# Reading the interface between a minibinder and a DUF4864 protein

A tyrosine sits in a short loop between helical stretches of the target, a DUF4864 domain-containing protein from Cyanophyceae. The site around it includes a strand rich in nonpolar side chains and a tail bearing glutamates. A 93-residue helical minibinder is modelled against this surface.

Target sequence: MSNEITNTDKEAIRRIIIAQIEAFKADDGIQAFLYAAPTIRQQFKSVGNFMRMVRGSYQAVYRPRSVLFGELNEMQGMPAQTVYLMAQTGEIVKAVYLMQQQPSKDWRIAGCFLMPMEEI

Starting binder: SIEEKIKKFKEKAGKYLKKKGFPEEKVKQVVENISDKDLKELINKIKDNPYGPLAQSLFFEFMDAVASKVPGVSLSESVKVALYYILVKLIEQ

Co-folded model of the target and the binder:
Amino acid sequence: MSNEITNTDKEAIRRIIIAQIEAFKADDGIQAFLYAAPTIRQQFKSVGNFMRMVRGSYQAVYRPRSVLFGELNEMQGMPAQTVYLMAQTGEIVKAVYLMQQQPSKDWRIAGCFLMPMEEI
Amino acid sequence: SIEEKIKKFKEKAGKYLKKKGFPEEKVKQVVENISDKDLKELINKIKDNPYGPLAQSLFFEFMDAVASKVPGVSLSESVKVALYYILVKLIEQ
């Protein structure tokens, strides 16, 4: 239909990211994994592998003290939602969520990578 | 060559850690505990998709293991993110 992301799309993207964070808070790995796009689900193969990676390597995503949405841009042909997460340590971590729209028009998380807060 | 990139990574990582306030003795110990062989193997695993979630997590686990060998050193997420981007910049060049 259109190359533009509508306000409805922006809201839906936010809701998916928030929902996955809430699933992490509840330790609901099955639900957290379902918010990931099919390519991510195939890559990790199991809920257990996915949750182990998040708990071990992505603590600010697993247990953020606060969540602040930043700009929505485009990266690799996908909407790229910046989210600032406060880790339990108080540090701010910049996360970029790559979002993929499914044939159903639902959104799923196709990637989440951490970026430096300042140029290094 | 990959060996030159590893040498440059160790140099830049050391400078970054000093800038972040780690004592110079601790910085030297961290850098010395980075095995060239192990880092080369890691680079070969991640170079085809360095922005994927597996790439960052593999690097974070690697650096956590390195830091665990140095008493009193703990690398925050923000520090590990910065070290990863130092590595990625060298790989991409």
């Amino acid at each position: 239909m259109s190359n533009e992301i509508t306000n409805t799309d922006k809201e839906a993207i936010r809701r998916i990211i928030i929902a996955q964070i809430e699933a992490f808070k509840a330790d609901d790995g099955i639900q957290a994994f379902l918010y990931a796009a099919p390519t991510i689900r195939q890559q990790f193969k199991s809920v257990g592998n996915f949750m182990r990676m998040v708990r071990g390597s992505y603590q600010a995503v697993y247990r953020p003290r606060s969540v602040l949405f930043g700009e929505l841009n485009e990266m690799q042909g996908m909407p790229a939602q910046t989210v600032y997460l406060m880790a339990q340590t108080g540090e701010i971590v910049k996360a970029v969520y790559l979002m993929q729209q499914q044939p159903s028009k639902d959104w799923r998380i196709a990637g989440c990578f951490l970026m430096p807060m300042e140029e290094i | 060559s990959i060996e030159e990139k590893i040498k440059k990574f160790k140099e830049k990582a050391g400078k970054y850690l000093k800038k972040k306030g780690f004592p110079e003795e601790k910085v030297k110990q961290v850098v010395e505990n980075i095995s060239d062989k192990d880092l080369k193997e890691l680079i070969n695993k991640i170079k085809d998709n360095p922005y994927g979630p597996l790439a960052q997590s593999l690097f974070f686990e690697f650096m956590d293991a390195v830091a665990s060998k140095v008493p009193g050193v703990s690398l925050s997420e923000s520090v590990k993110v910065a070290l990863y981007y130092i590595l990625v910049k060298l790989i991409e060049q």

Nothing here has been measured: the structures are predictions, and every judgment about binding is drawn from them.

The tyrosine is target Y58, and the binder's fourth helix lies against it. From that helix, P53, L54, Q56, S57 and F60 reach the target's helices and its strand at F113 and L114. Binder E77, in a loop, meets target Q59 and A60. The fifth helix covers target L114, M115, P116 and I120, while binder K20 pairs with target E118.

Each variant is made from the running best and compared with it. Mutations always refer to the binder.

## The fourth helix and the following loop

The first variant is Q56->M + E77->I. Binder Q56 hydrogen-bonds to target Y58 and the L114 backbone while resting on F113 and L114, and E77 bonds to the backbone of target Q59 and A60. The pair comes out behind in the prediction, with no reliable placement on the target. Nonpolar side chains cannot make those bonds, a plausible cause, though neither mutation can be blamed alone.

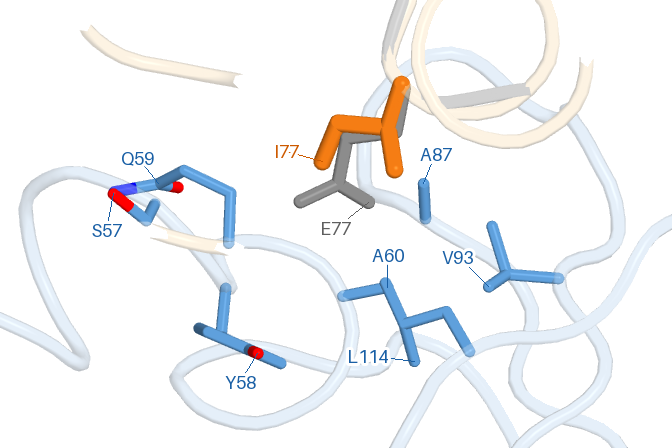
E77->I laid onto the earlier pose near target Q59, A60 and A87, with the old side chain gray, the new one orange and target residues blue. Dashes in these pictures mark polar contacts in a single prediction; some don't hold up in repeat predictions, and the text doesn't count them.

S76->H changes a loop serine that only grazes target E91. Predicted binding is about the same, and the starting design stays. Histidine also just brushes E91, and although binder P53 gains contact with target Y58, the larger side chain seems to find little to do.

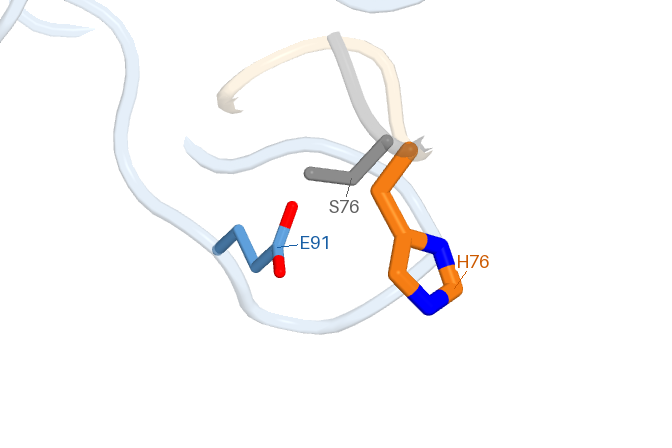
S76->H beside target E91.

## Along the target's strand and helices

V81->P alters a fifth-helix valine lying against target L114, M115 and P116. This is a better predicted binder and becomes the running best. Proline keeps L114 and M115 but gives up P116, and binder E77 loses its bonds to the target backbone. The contacts do not explain the gain; proline may steady the early part of the helix, where its ring is more easily tolerated.

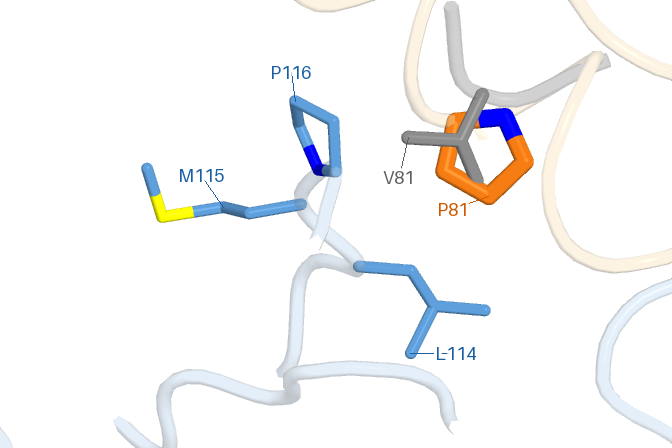
V81->P against target L114, M115 and P116.

P81->W puts tryptophan where that proline meets target L114 and M115. The variant falls far behind in the prediction. No dependable pose emerges, suggesting that the helix lies too close to the strand to admit so large a ring system.

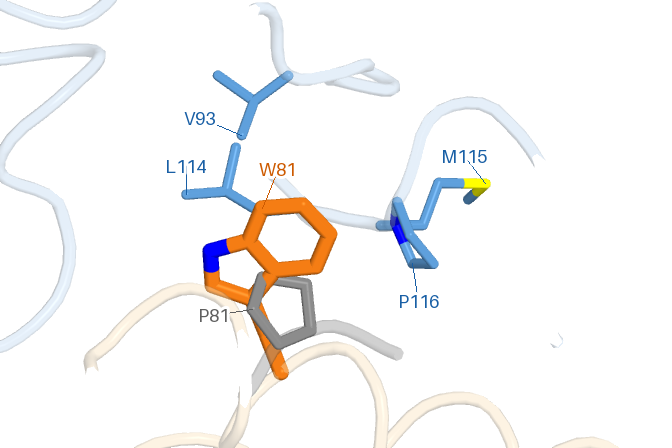
P81->W with target V93, L114, M115 and P116.

In the fourth helix, F60->P replaces a phenylalanine resting on target S57 and L114. The result is a much poorer predicted binder, whose position on the target is uncertain. Proline lacks the backbone NH that a helix needs beyond its first turn, so it probably distorts this one.

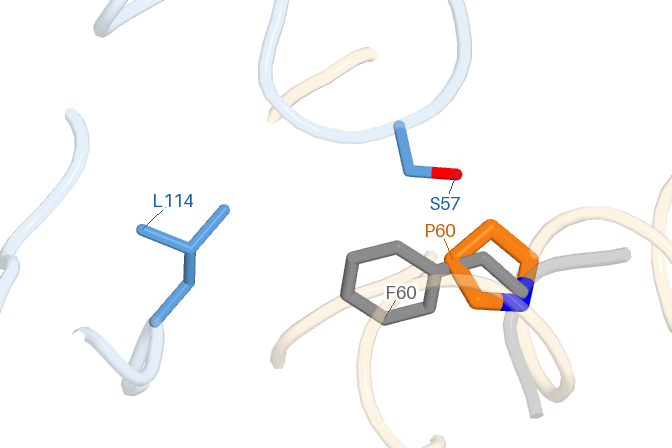
F60->P near target S57 and L114.

L54->Y + E77->S changes a leucine touching target Q43 and F44, and a glutamate whose backbone now bonds to target E91. The prediction is essentially level, and neither mutation is kept. Tyrosine touches only F44, serine skims target A87, E91 and V93, and binder P53 loses its backbone bond to target Y58. The effects could be small or could offset each other.

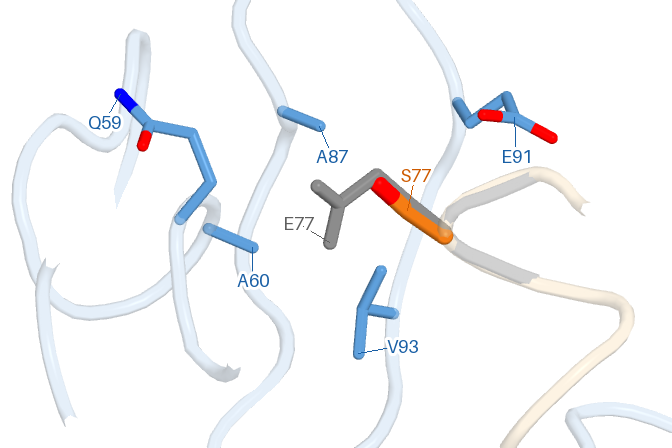
E77->S among target Q59, A60, A87, E91 and V93.

P81->D exchanges the proline on target L114 and M115 for aspartate. It comes out far behind in the prediction and cannot be placed with confidence. Aspartate is small, so the likely trouble is the cost of stripping water from a charge pressed against nonpolar side chains.

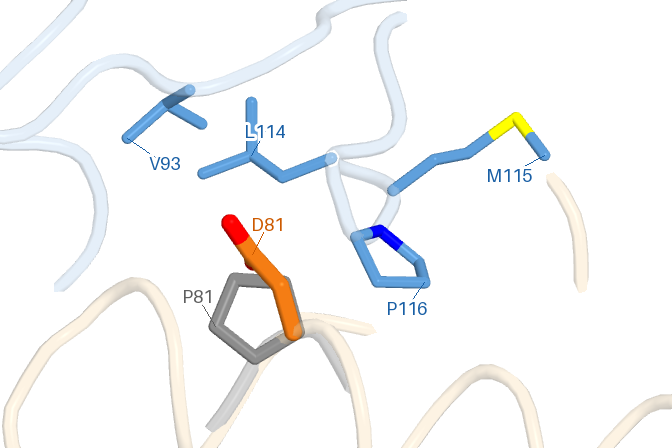
P81->D laid onto the earlier pose beside target V93, L114, M115 and P116.

## Around the tyrosine loop

Next comes P53->M + E77->Q. Binder P53 touches target I40, Y58 and G111, and its backbone bonds to Y58; the E77 backbone bonds to target E91. The variant comes out ahead in the prediction, and both mutations are carried forward. Binder M53 keeps the Y58 and G111 contacts and trades I40 for the target's own M53 and C112. Q77 lies against target Q59 and A87 and bonds to the A60 backbone. Flexible methionine may fill a nonpolar recess, and neutral glutamine may sit more comfortably near acidic E91, but their shares cannot be separated.

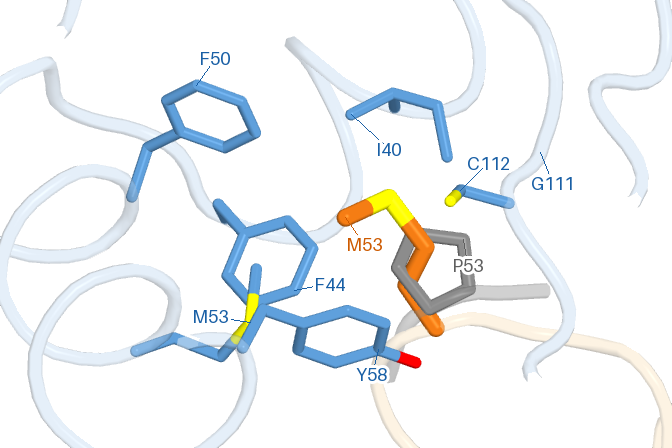
P53->M among target I40, M53, Y58, G111 and C112.

Q77->H replaces that glutamine, with its contacts to target Q59, A60 and A87. Predicted binding hardly moves, so glutamine stays. Histidine retains Q59 and A87, loses the A60 bond and reaches target T89, perhaps an even exchange.

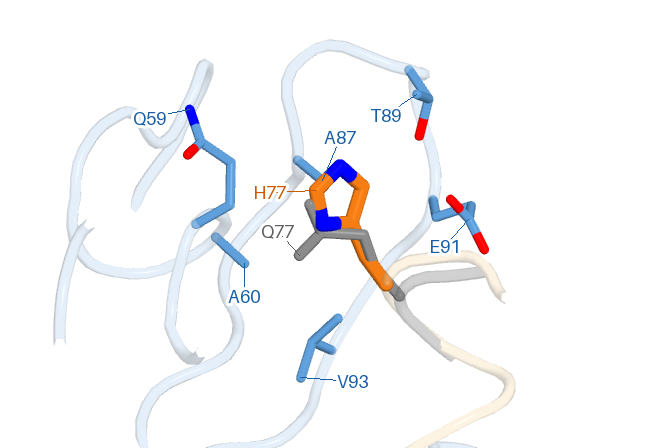
Q77->H near target Q59, A60, A87 and T89.

F60->H revisits the phenylalanine on target S57 and L114. A better predicted binder results, and H60 joins the running best. Histidine leaves L114 but stays against target S57 and hydrogen-bonds to its backbone. The backbone of binder S57 also gains a bond to that same target serine. A ring with polar nitrogens plausibly suits this polar spot better than a hydrocarbon ring does.

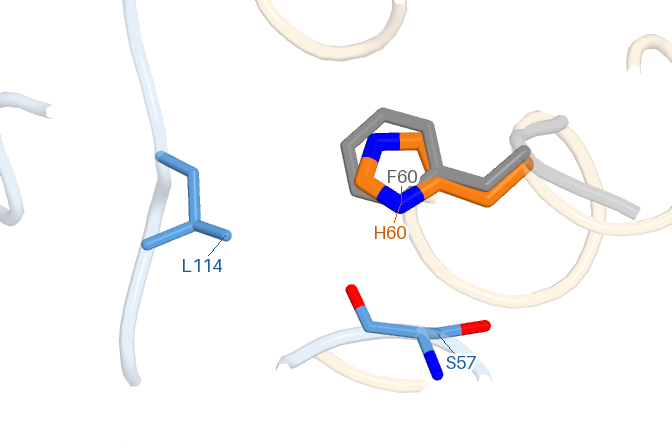
F60->H beside target S57 and L114.

## The central strand and the acidic rim

Q56->R lengthens and charges a side chain that lies on target F113 and L114 and bonds to the L114 backbone. The prediction puts it far behind. Arginine keeps that bond but shifts from F113 to target Y58. The backbones of binder M53 and S57 lose their bonds to the target, and P81 leaves target M115. These scattered losses suggest that a poor central fit disturbs both helices.

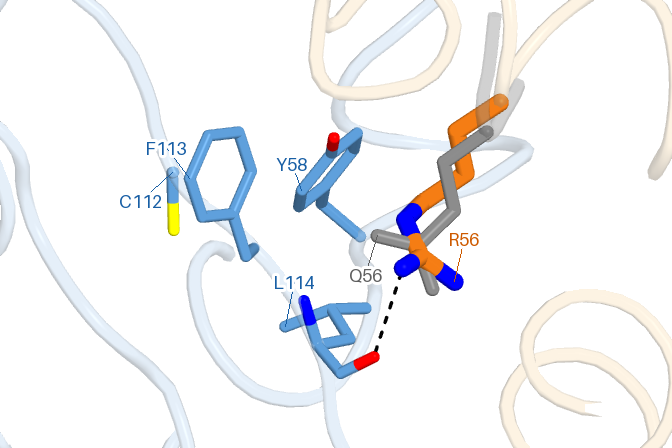
Q56->R among target Y58, C112, F113 and L114.

In the first helix, K20->R changes the lysine that forms a salt bridge with target E118. The two designs are roughly tied in the prediction, and lysine remains. Arginine pairs with target E91 instead, so either acidic partner may serve.

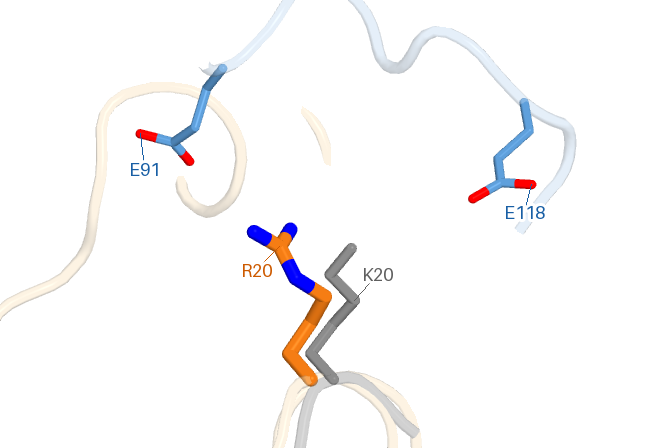
K20->R with target E91 and E118.

Q56->D puts a short acid in place of the glutamine on target F113 and L114. This is a far poorer predicted binder. Aspartate bonds to target Y58 and the L114 backbone and touches Y58 and F113, but binder S57 and H60 lose their bonds to target S57, with H60 moving onto L114. The local bonds look attractive, yet burying a charge and rearranging the neighbours probably cost more than they return.

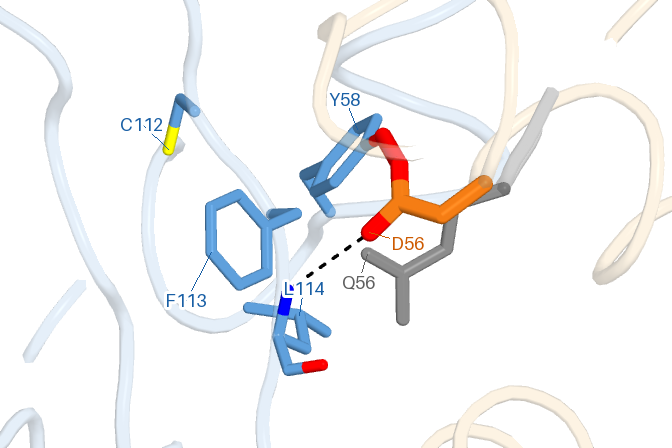
Q56->D among target Y58, C112, F113 and L114.

## Across the two contact helices

Y85->W enlarges a fifth-helix tyrosine spanning target F113, M115, P116 and I120. It comes out behind in the prediction. Tryptophan touches the same residues, so the contacts offer no explanation; its shape, or the missing hydroxyl, may matter.

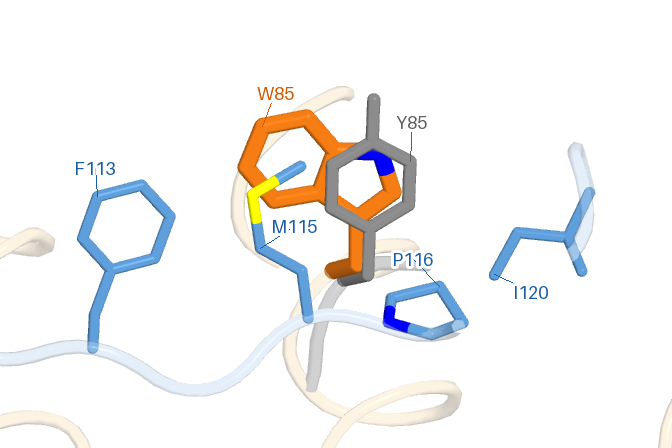
Y85->W against target F113, M115, P116 and I120.

H60->R + P81->V replaces the histidine bonded to target S57 and restores valine where proline meets target L114 and M115. Predicted binding is about unchanged, and the running best stands. Arginine keeps the bond to the S57 backbone, and valine adds target P116. Binder Y51 gains contact with target Q76 and L98 and a backbone bond with C112. Meanwhile binder Q56 leaves target F113, and binder S57 and S76 lose hydrogen bonds. The gains may balance the losses, which could explain why valine's return carries no evident penalty here.

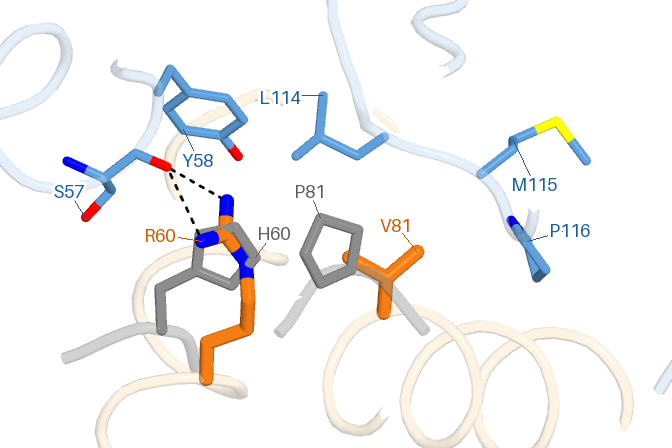
H60->R + P81->V with target S57, Y58, L114, M115 and P116.

Q56->M, now alone, removes the amide that bonds to the target L114 backbone beside F113. The variant is a poorer predicted binder. Methionine touches target Y58, F113 and L114 but cannot make that bond. Binder M53 and S57 also lose their backbone bonds, although the S57 side chain gains a bond and binder V88 reaches F113. Taken with arginine and aspartate, this suggests that the position needs a side chain both polar and uncharged.

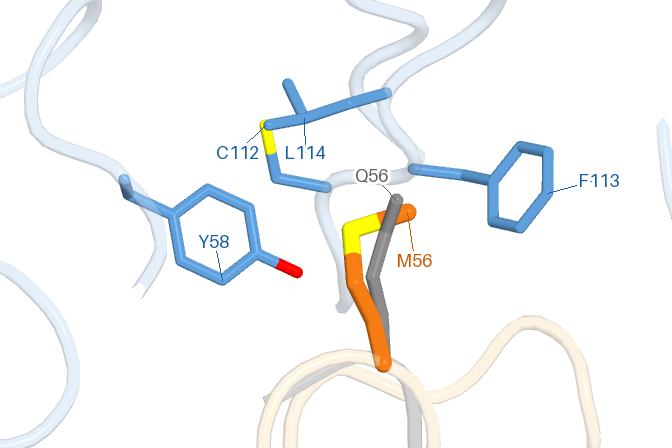
Q56->M among target Y58, C112, F113 and L114.

L54->Y, also alone this time, changes the leucine against target Q43 and F44. It trails the running best in the prediction. Tyrosine holds the same partners, but binder Q56 loses contact with target F113, so the bulkier ring may nudge the helix. Its earlier neutral showing came alongside E77->S and in a different background.

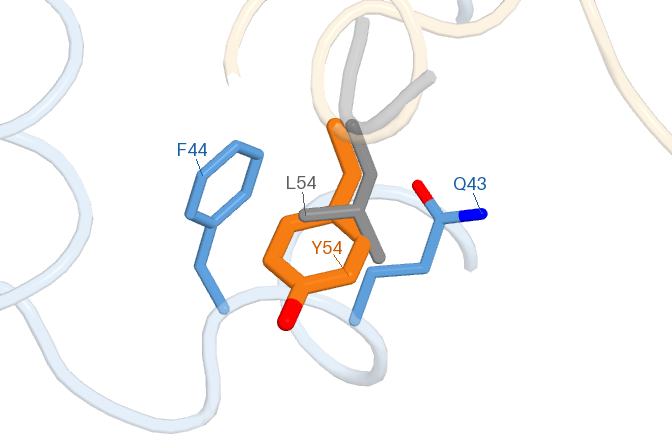
L54->Y against target Q43 and F44.

Y84->W alters a fifth-helix tyrosine that leans on target F113. The prediction places this variant behind. Tryptophan still meets F113, but binder Y85 no longer does, and binder S78 stops resting against target E91. The larger ring seems to keep its contact at its neighbours' expense.

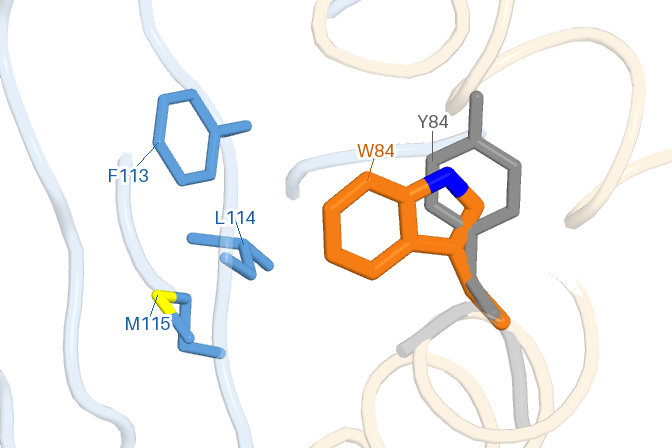
Y84->W near target F113, L114 and M115.

## The whole interface

The best design overall carries P53->M + F60->H + E77->Q + V81->P. It is a far better predicted binder than the starting design, and its interface is modelled with confidence.

Final binder: SIEEKIKKFKEKAGKYLKKKGFPEEKVKQVVENISDKDLKELINKIKDNPYGMLAQSLFHEFMDAVASKVPGVSLSQSVKPALYYILVKLIEQ

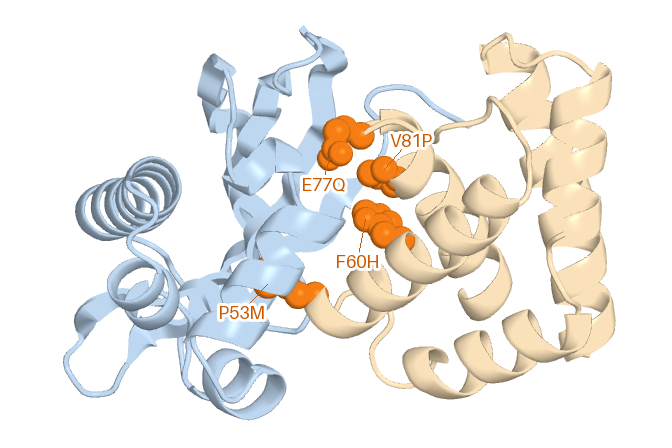
The final complex, with the target pale blue, the binder pale orange and the side chains that differ from the start shown as orange spheres.

On the binder's fourth helix, the predictions favor glutamine at 56, a neutral amide that lies on target F113 and L114 and bonds to the strand's backbone. They favor histidine at 60, able to hydrogen-bond at target S57, and leucine at 54 against target Q43 and F44. Methionine at 53, reaching target M53, Y58 and C112, is favored together with glutamine at loop position 77, though neither was introduced alone.

On the fifth helix, the predictions favor a compact nonpolar residue at 81, preferably proline, over target L114 and M115. Tyrosines suit 84 and 85, covering target F113 and, from 85, the tail out to I120. The rim is more forgiving, with the single substitutions at binder 20, 76 and 77 making little predicted difference.

The changes to avoid are a charge at 56, an acid or a bulky ring at 81, and proline at 60. Methionine at 56, tyrosine alone at 54 and tryptophan at 84 or 85 carry smaller but clear predicted costs. In these models the target favors a close fit with its backbone hydrogen bonds satisfied, and extra bulk alone earns nothing.